Q: A phenylalanine in a loop, just ahead of a helix, marks this site on a bacterial polyketide cyclase. The target sequence is: MHQVNRIIDAPAAAVWRVLIDTREWPLWGPSVRAVESPSPLIGPGLRGRIQTPVGLWLPFEITRWEPEHAWAWRIAGLDATGHRVAALDPGRCCVTFDIPRWAPFYRLVCDVALRRIEDRARP

The starting nanobody is: QVQLVESGGGMVQPGGSLRLSCAASGFTVSKYYMSWVRRAPGKGPEWVSTISPEGGTIDYADSVKGRFTISRDNAKNTLYLQMNSLKPEDTALYYCAKTELENGLLKIYWGQGTQVTVSS

A model of the two together, with the target as the first chain:
């Protein structure tokens, strides 16, 4: 998998909360227009649906869960992005998205997402 | 209208160097993610390198890291790929690509490509 990362001037815990809150996904995820989820916060094995920018609803499932460190998902049966947070110090973290090999040009989308996540996580 | 014109390809021996150019019109290169992509004979497209709008983020495929350098000249509105220590497996049609998001959808604009052939 290819990786995209960004050092974000926000605490790792604040960024983690933005990453796992499905209500935040449409605000930072350019490929997510809306979310249907049984819980506002994701967790291991959680299943829901996301709406694509063209209005199509696709099922998702959380397939990797490491509390406060990482999660990944599957969308419509395809492995999708991975997401990892590592603290650098109390006020900064490094956030990494893992891009599946079948989507090599998704880097632009991930870079946009990382910038938006920083904006959402700053005090 | 967006136009991308690649040039600088040619035939070169292994270990040689080439510099590819991508002249852009219809948009400002510095405002968009720009990439180089190559297509070897009988193969699908392979991403080579990307430069961010601000130039602060540059990334390379593992197969070219340390040998290829992406850059741009904002005054000439031109993207470059310096290719050193060329190998036969670098033989491909090289494309310049402009990418953008439109309403959450990834859009890619391509040039016609420039041929690089590395052979003894």

How should I read the comparisons?

A: The structures and all changes in binding are predictions, not measurements. Each mutant is compared with the working design, the best so far. Numbering is sequential along each chain and follows no antibody scheme.

Q: What does L101F, in the binder's CDR3, do?

A: It is expected to reduce affinity, so Leu101 stays. Neither the start nor this mutant can be placed reliably on the target, so contacts cannot explain the loss.

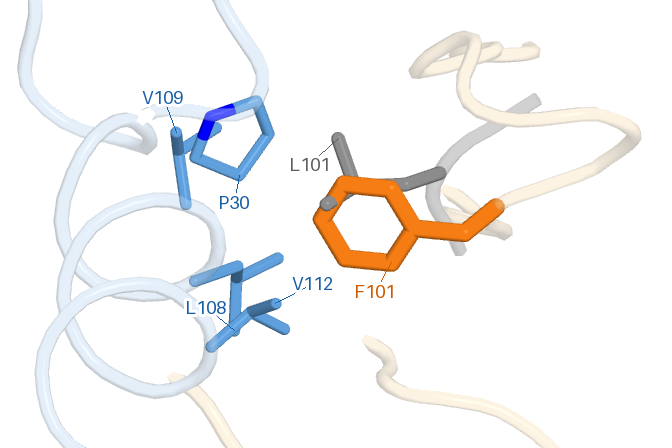
L101F is shown with the old side chain gray, the new one orange, and target Pro30, Leu108, Val109 and Val112 blue. Throughout, dashed lines are the polar contacts of just the one model drawn; only those that persist from model to model count as bonds in the text.

Q: And T99E, in the same loop?

A: It brings a large predicted gain and is carried forward. The nanobody now has a credible pose, with its Glu99 against target Phe105. Glutamate reaches farther than threonine, and its methylene groups may give the ring a surface to rest on.

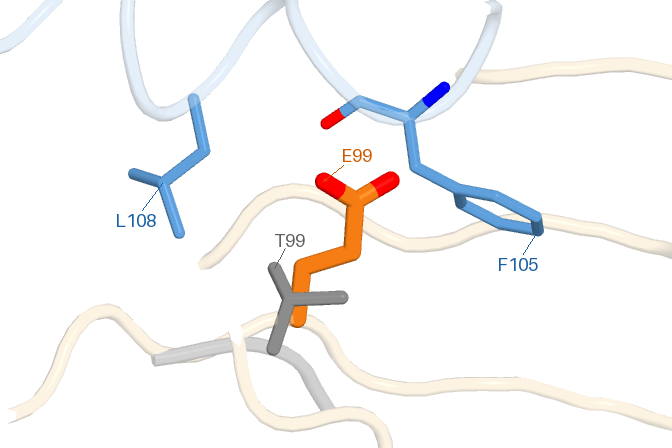
T99E is shown with target Phe105 and Leu108.

Q: What about G104Y, farther along CDR3?

A: The predicted loss is large. Binder Gly104 grazes target Pro30 and Pro53, and with tyrosine the placement becomes uncertain. There may be no room for a ring, or the loop may need glycine's backbone freedom. Gly104 stays.

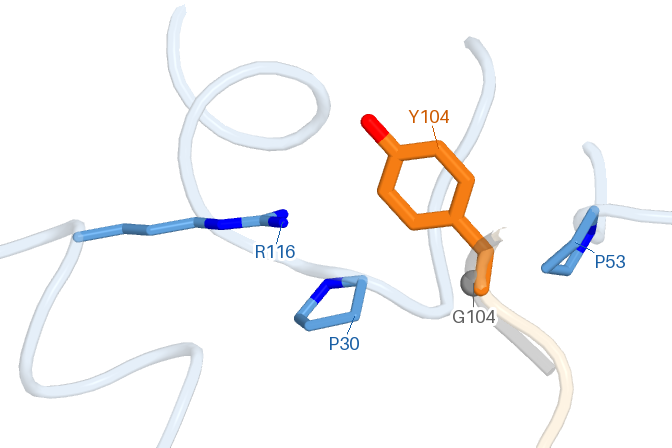
G104Y is shown with target Pro30, Pro53 and Arg116.

Q: What happens with E100I and I108L together in CDR3?

A: The pair is expected to enhance affinity, and both join the working design. Binder position 100 only brushes target Leu108 before and after, while binder position 108 stays against target Phe105. Binder Leu101 also gains contact with target Val109. Hydrophobic fit may improve, but this mutant alone cannot assign the credit.

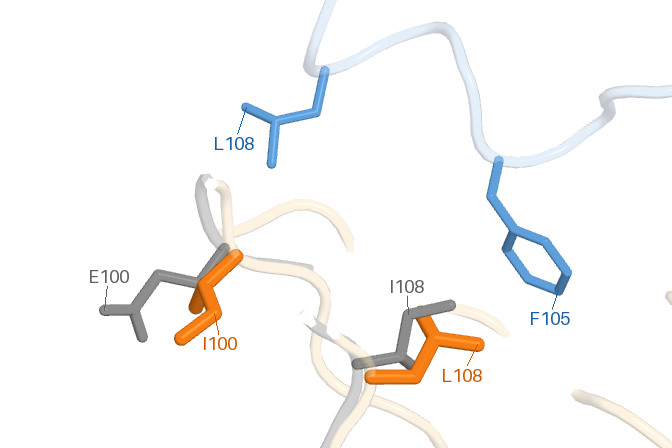
E100I and I108L are shown with target Phe105 and Leu108.

Q: How does L106V, also in CDR3, fare?

A: It gives a predicted gain and is kept. Binder Leu106 lies against target Phe105 and Leu108, whereas the shorter valine retains only Phe105. Binder Leu101 also loses its packing with target Val109, as does binder Leu105 with target Val54. These lost contacts do not explain the improvement.

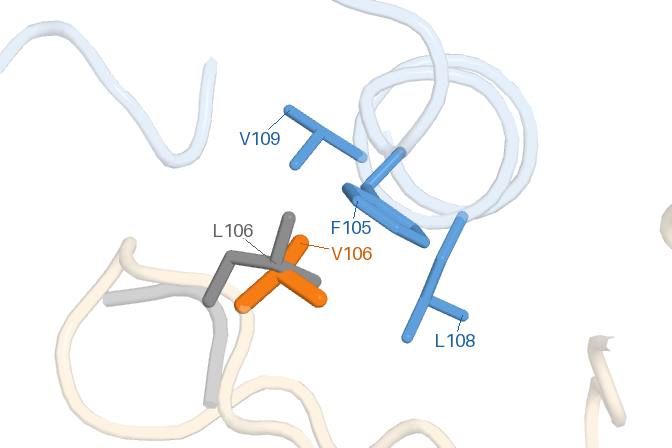
L106V is shown with target Phe105, Leu108 and Val109.

Q: What does Y33D do in CDR1?

A: It is expected to reduce affinity sharply. Binder Tyr33 rests against Arg107, Leu108 and Asp111 on the target helix, and with aspartate no dependable pose emerges. Losing the broad ring probably hurts, and a negative charge near Asp111 may add repulsion. Tyr33 stays.

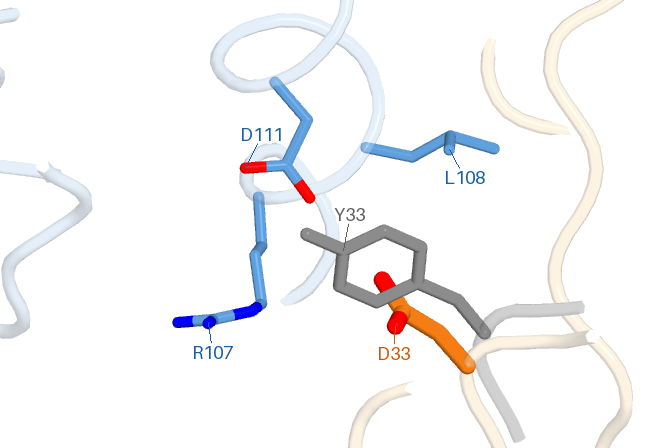
Y33D is shown with target Arg107, Leu108 and Asp111.

Q: And S35V in CDR1 combined with G104F in CDR3?

A: That is a large predicted loss, and neither is kept. In the working design, Ser35 skims target Phe105, and Gly104 skims target Pro30, Ser31 and Pro53. The mutant has no trustworthy placement. A ring at position 104 is a plausible cause given G104Y, but the valine's effect cannot be separated out.

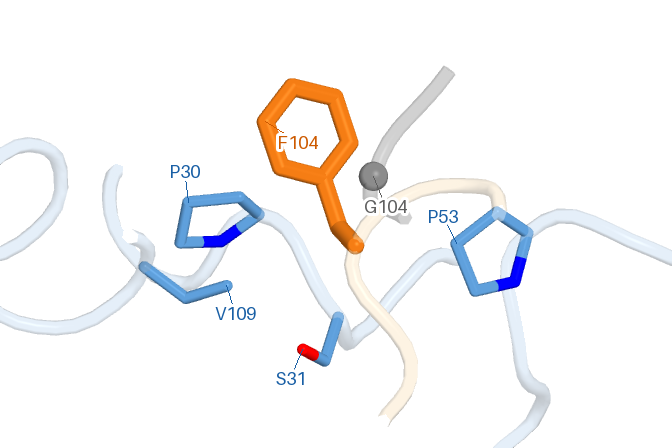
G104F is shown with target Pro30, Ser31, Pro53 and Val109.

Q: What about L108P in the binder's CDR3?

A: Predicted affinity falls steeply, so leucine stays. It lies against target Phe105, while proline makes no consistent target contact. Proline likely removes part of the ring's hydrophobic surroundings and may distort the backbone. A new contact between binder Trp47 and target Arg107 does not compensate.

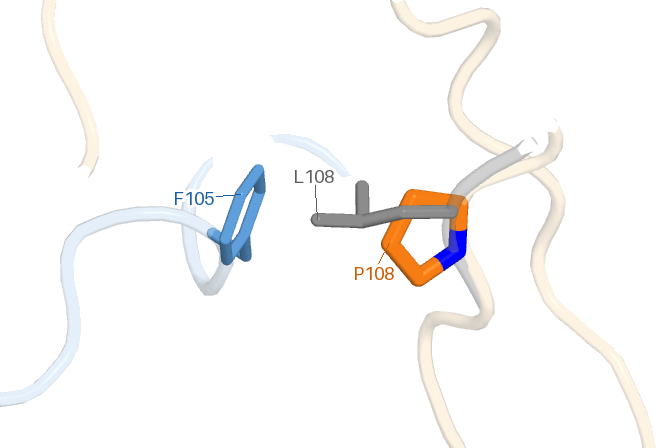
L108P is shown with target Phe105.

Q: What if I100E restores the original glutamate?

A: Predicted affinity is essentially unchanged, and the working design keeps Ile100. Either residue makes only glancing contact with target Leu108. This suggests that I108L supplied the gain in the earlier pair.

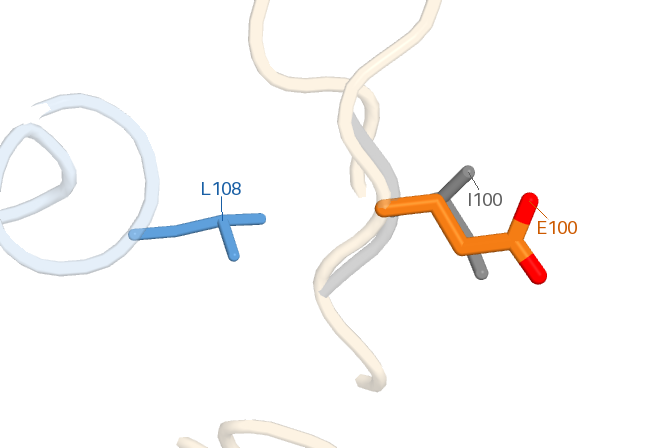
I100E is shown with target Leu108.

Q: How does D59M in CDR2 turn out?

A: It is expected to reduce affinity greatly. Binder Asp59 sits against target His2 and Arg107, forming a hydrogen bond with the histidine and a salt bridge with the arginine. Methionine still touches both but makes neither polar interaction, so the carboxylate appears to be what counts. Asp59 stays.

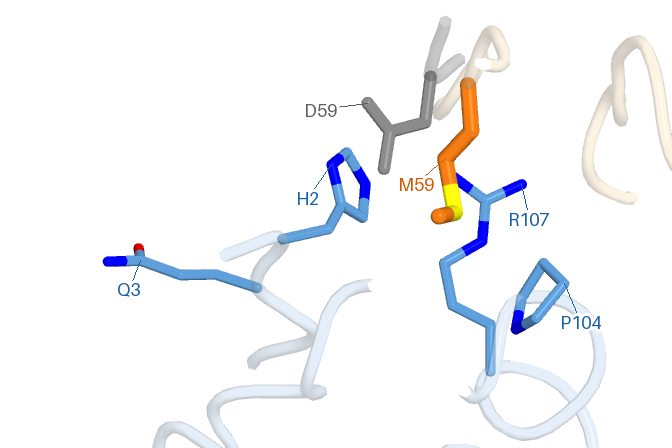
D59M is shown with target His2, Gln3, Pro104 and Arg107.

Q: What does G104I do in CDR3?

A: It brings a large predicted loss and is dropped. Glycine's light contacts with target Pro30, Ser31 and Pro53 give way to an uncertain pose. Isoleucine has no ring, so the trouble seems to be bulk in general, or lost backbone freedom.

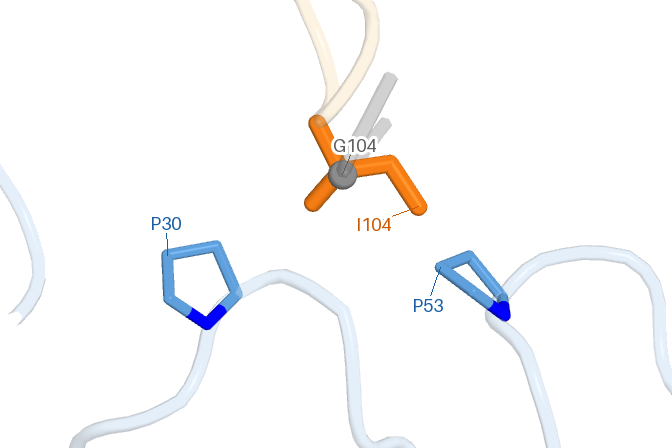
G104I is shown with target Pro30 and Pro53.

Q: And L108I, returning that binder position to isoleucine?

A: The result is a predicted loss, so leucine stays. Both isomers contact target Phe105, but with isoleucine, binder Val106 loses its packing on that ring, while binder Trp47 gains target Arg107. Where the side chain branches seems to affect the fit, which supports crediting I108L earlier.

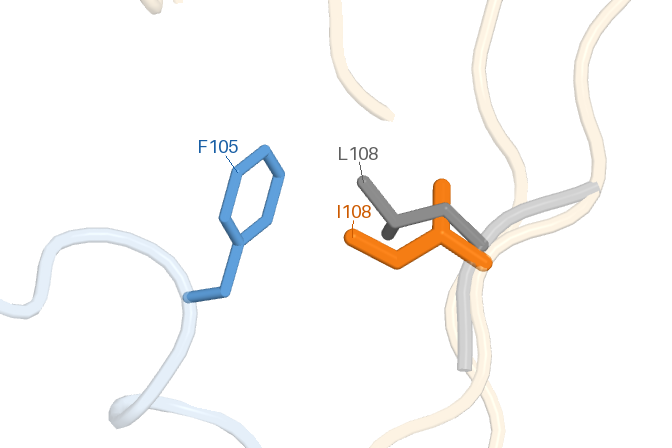
L108I is shown with target Phe105.

Q: What about Y33W in CDR1 with D59Y in CDR2?

A: Together they are expected to reduce affinity severely, and neither is adopted. The mutant cannot be positioned with confidence. It enlarges the ring that meets target Arg107, Leu108 and Asp111, and removes the carboxylate that pairs with target His2 and Arg107. Either edit could be responsible, although D59M makes the lost carboxylate a suspect.

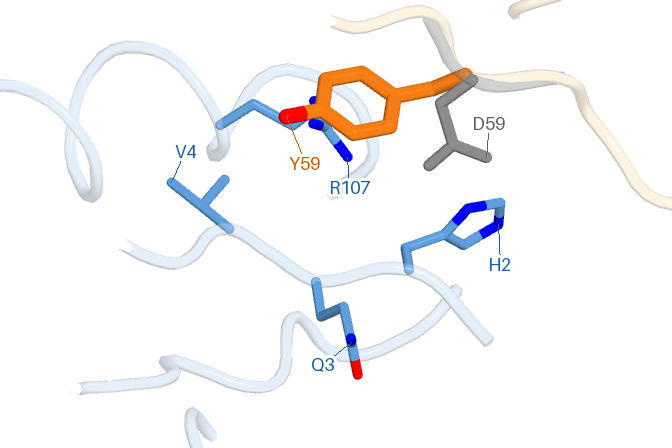
D59Y, laid onto the earlier design's pose, is shown with target His2, Gln3, Val4 and Arg107.

Q: How does E99L in CDR3 fare?

A: The predicted loss is large, so Glu99 stays. Leucine still meets target Phe105, but the nanobody shifts. Binder Asp59 no longer lies against target Arg107, nor binder Val106 against Phe105. With both threonine and leucine faring worse, glutamate's combination of reach and polarity may help set the pose.

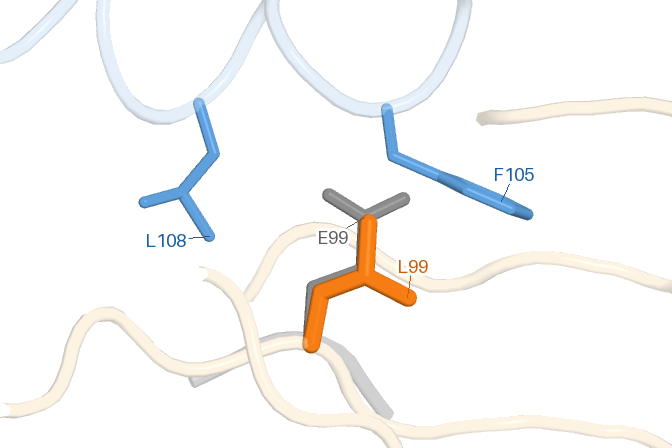
E99L is shown with target Phe105 and Leu108.

Q: And Y33N in CDR1?

A: It is expected to reduce affinity substantially, and tyrosine stays. Asparagine only grazes target Arg107, Leu108 and Asp111, where tyrosine fits closely. Since neutral asparagine suffers as aspartate does, the missing ring is a likelier shared cause than charge.

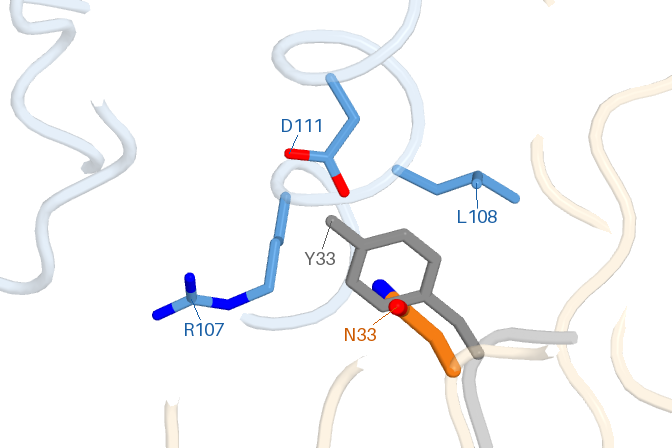
Y33N is shown with target Arg107, Leu108 and Asp111.

Q: Which design is best overall?

A: The one carrying T99E, E100I, L106V and I108L. Its predicted gain over the start is large, though confidence in its modelled interface is moderate. Its sequence is: QVQLVESGGGMVQPGGSLRLSCAASGFTVSKYYMSWVRRAPGKGPEWVSTISPEGGTIDYADSVKGRFTISRDNAKNTLYLQMNSLKPEDTALYYCAKEILENGLVKLYWGQGTQVTVSS

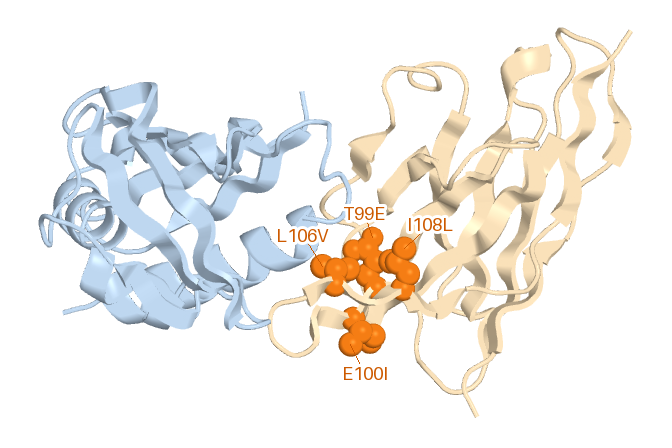
The final complex is shown with the target pale blue, the binder pale orange, and side chains that differ from the start as orange spheres.

Q: What does this target want from a binder?

A: The predictions favor surrounding target Phe105 with framework Val37 and Trp47 and CDR3 Glu99, Val106 and Leu108. Hydrophobicity alone is not enough: they prefer glutamate to leucine or threonine at 99, valine to leucine at 106, and leucine to isoleucine at 108.

They also favor binder Tyr33's ring against the target helix and binder Asp59's carboxylate beside target His2 and Arg107. Around these, binder Asp62 forms a salt bridge with target Arg101, binder Leu101 meets target Pro30, Leu108 and Val112, and binder Leu105 rests on target Pro53.

Binder position 100 accepts glutamate or isoleucine. What the predictions disfavor in the binder is a small polar residue at 33, loss of the acid at 59, proline at 108, and bulk in place of Gly104.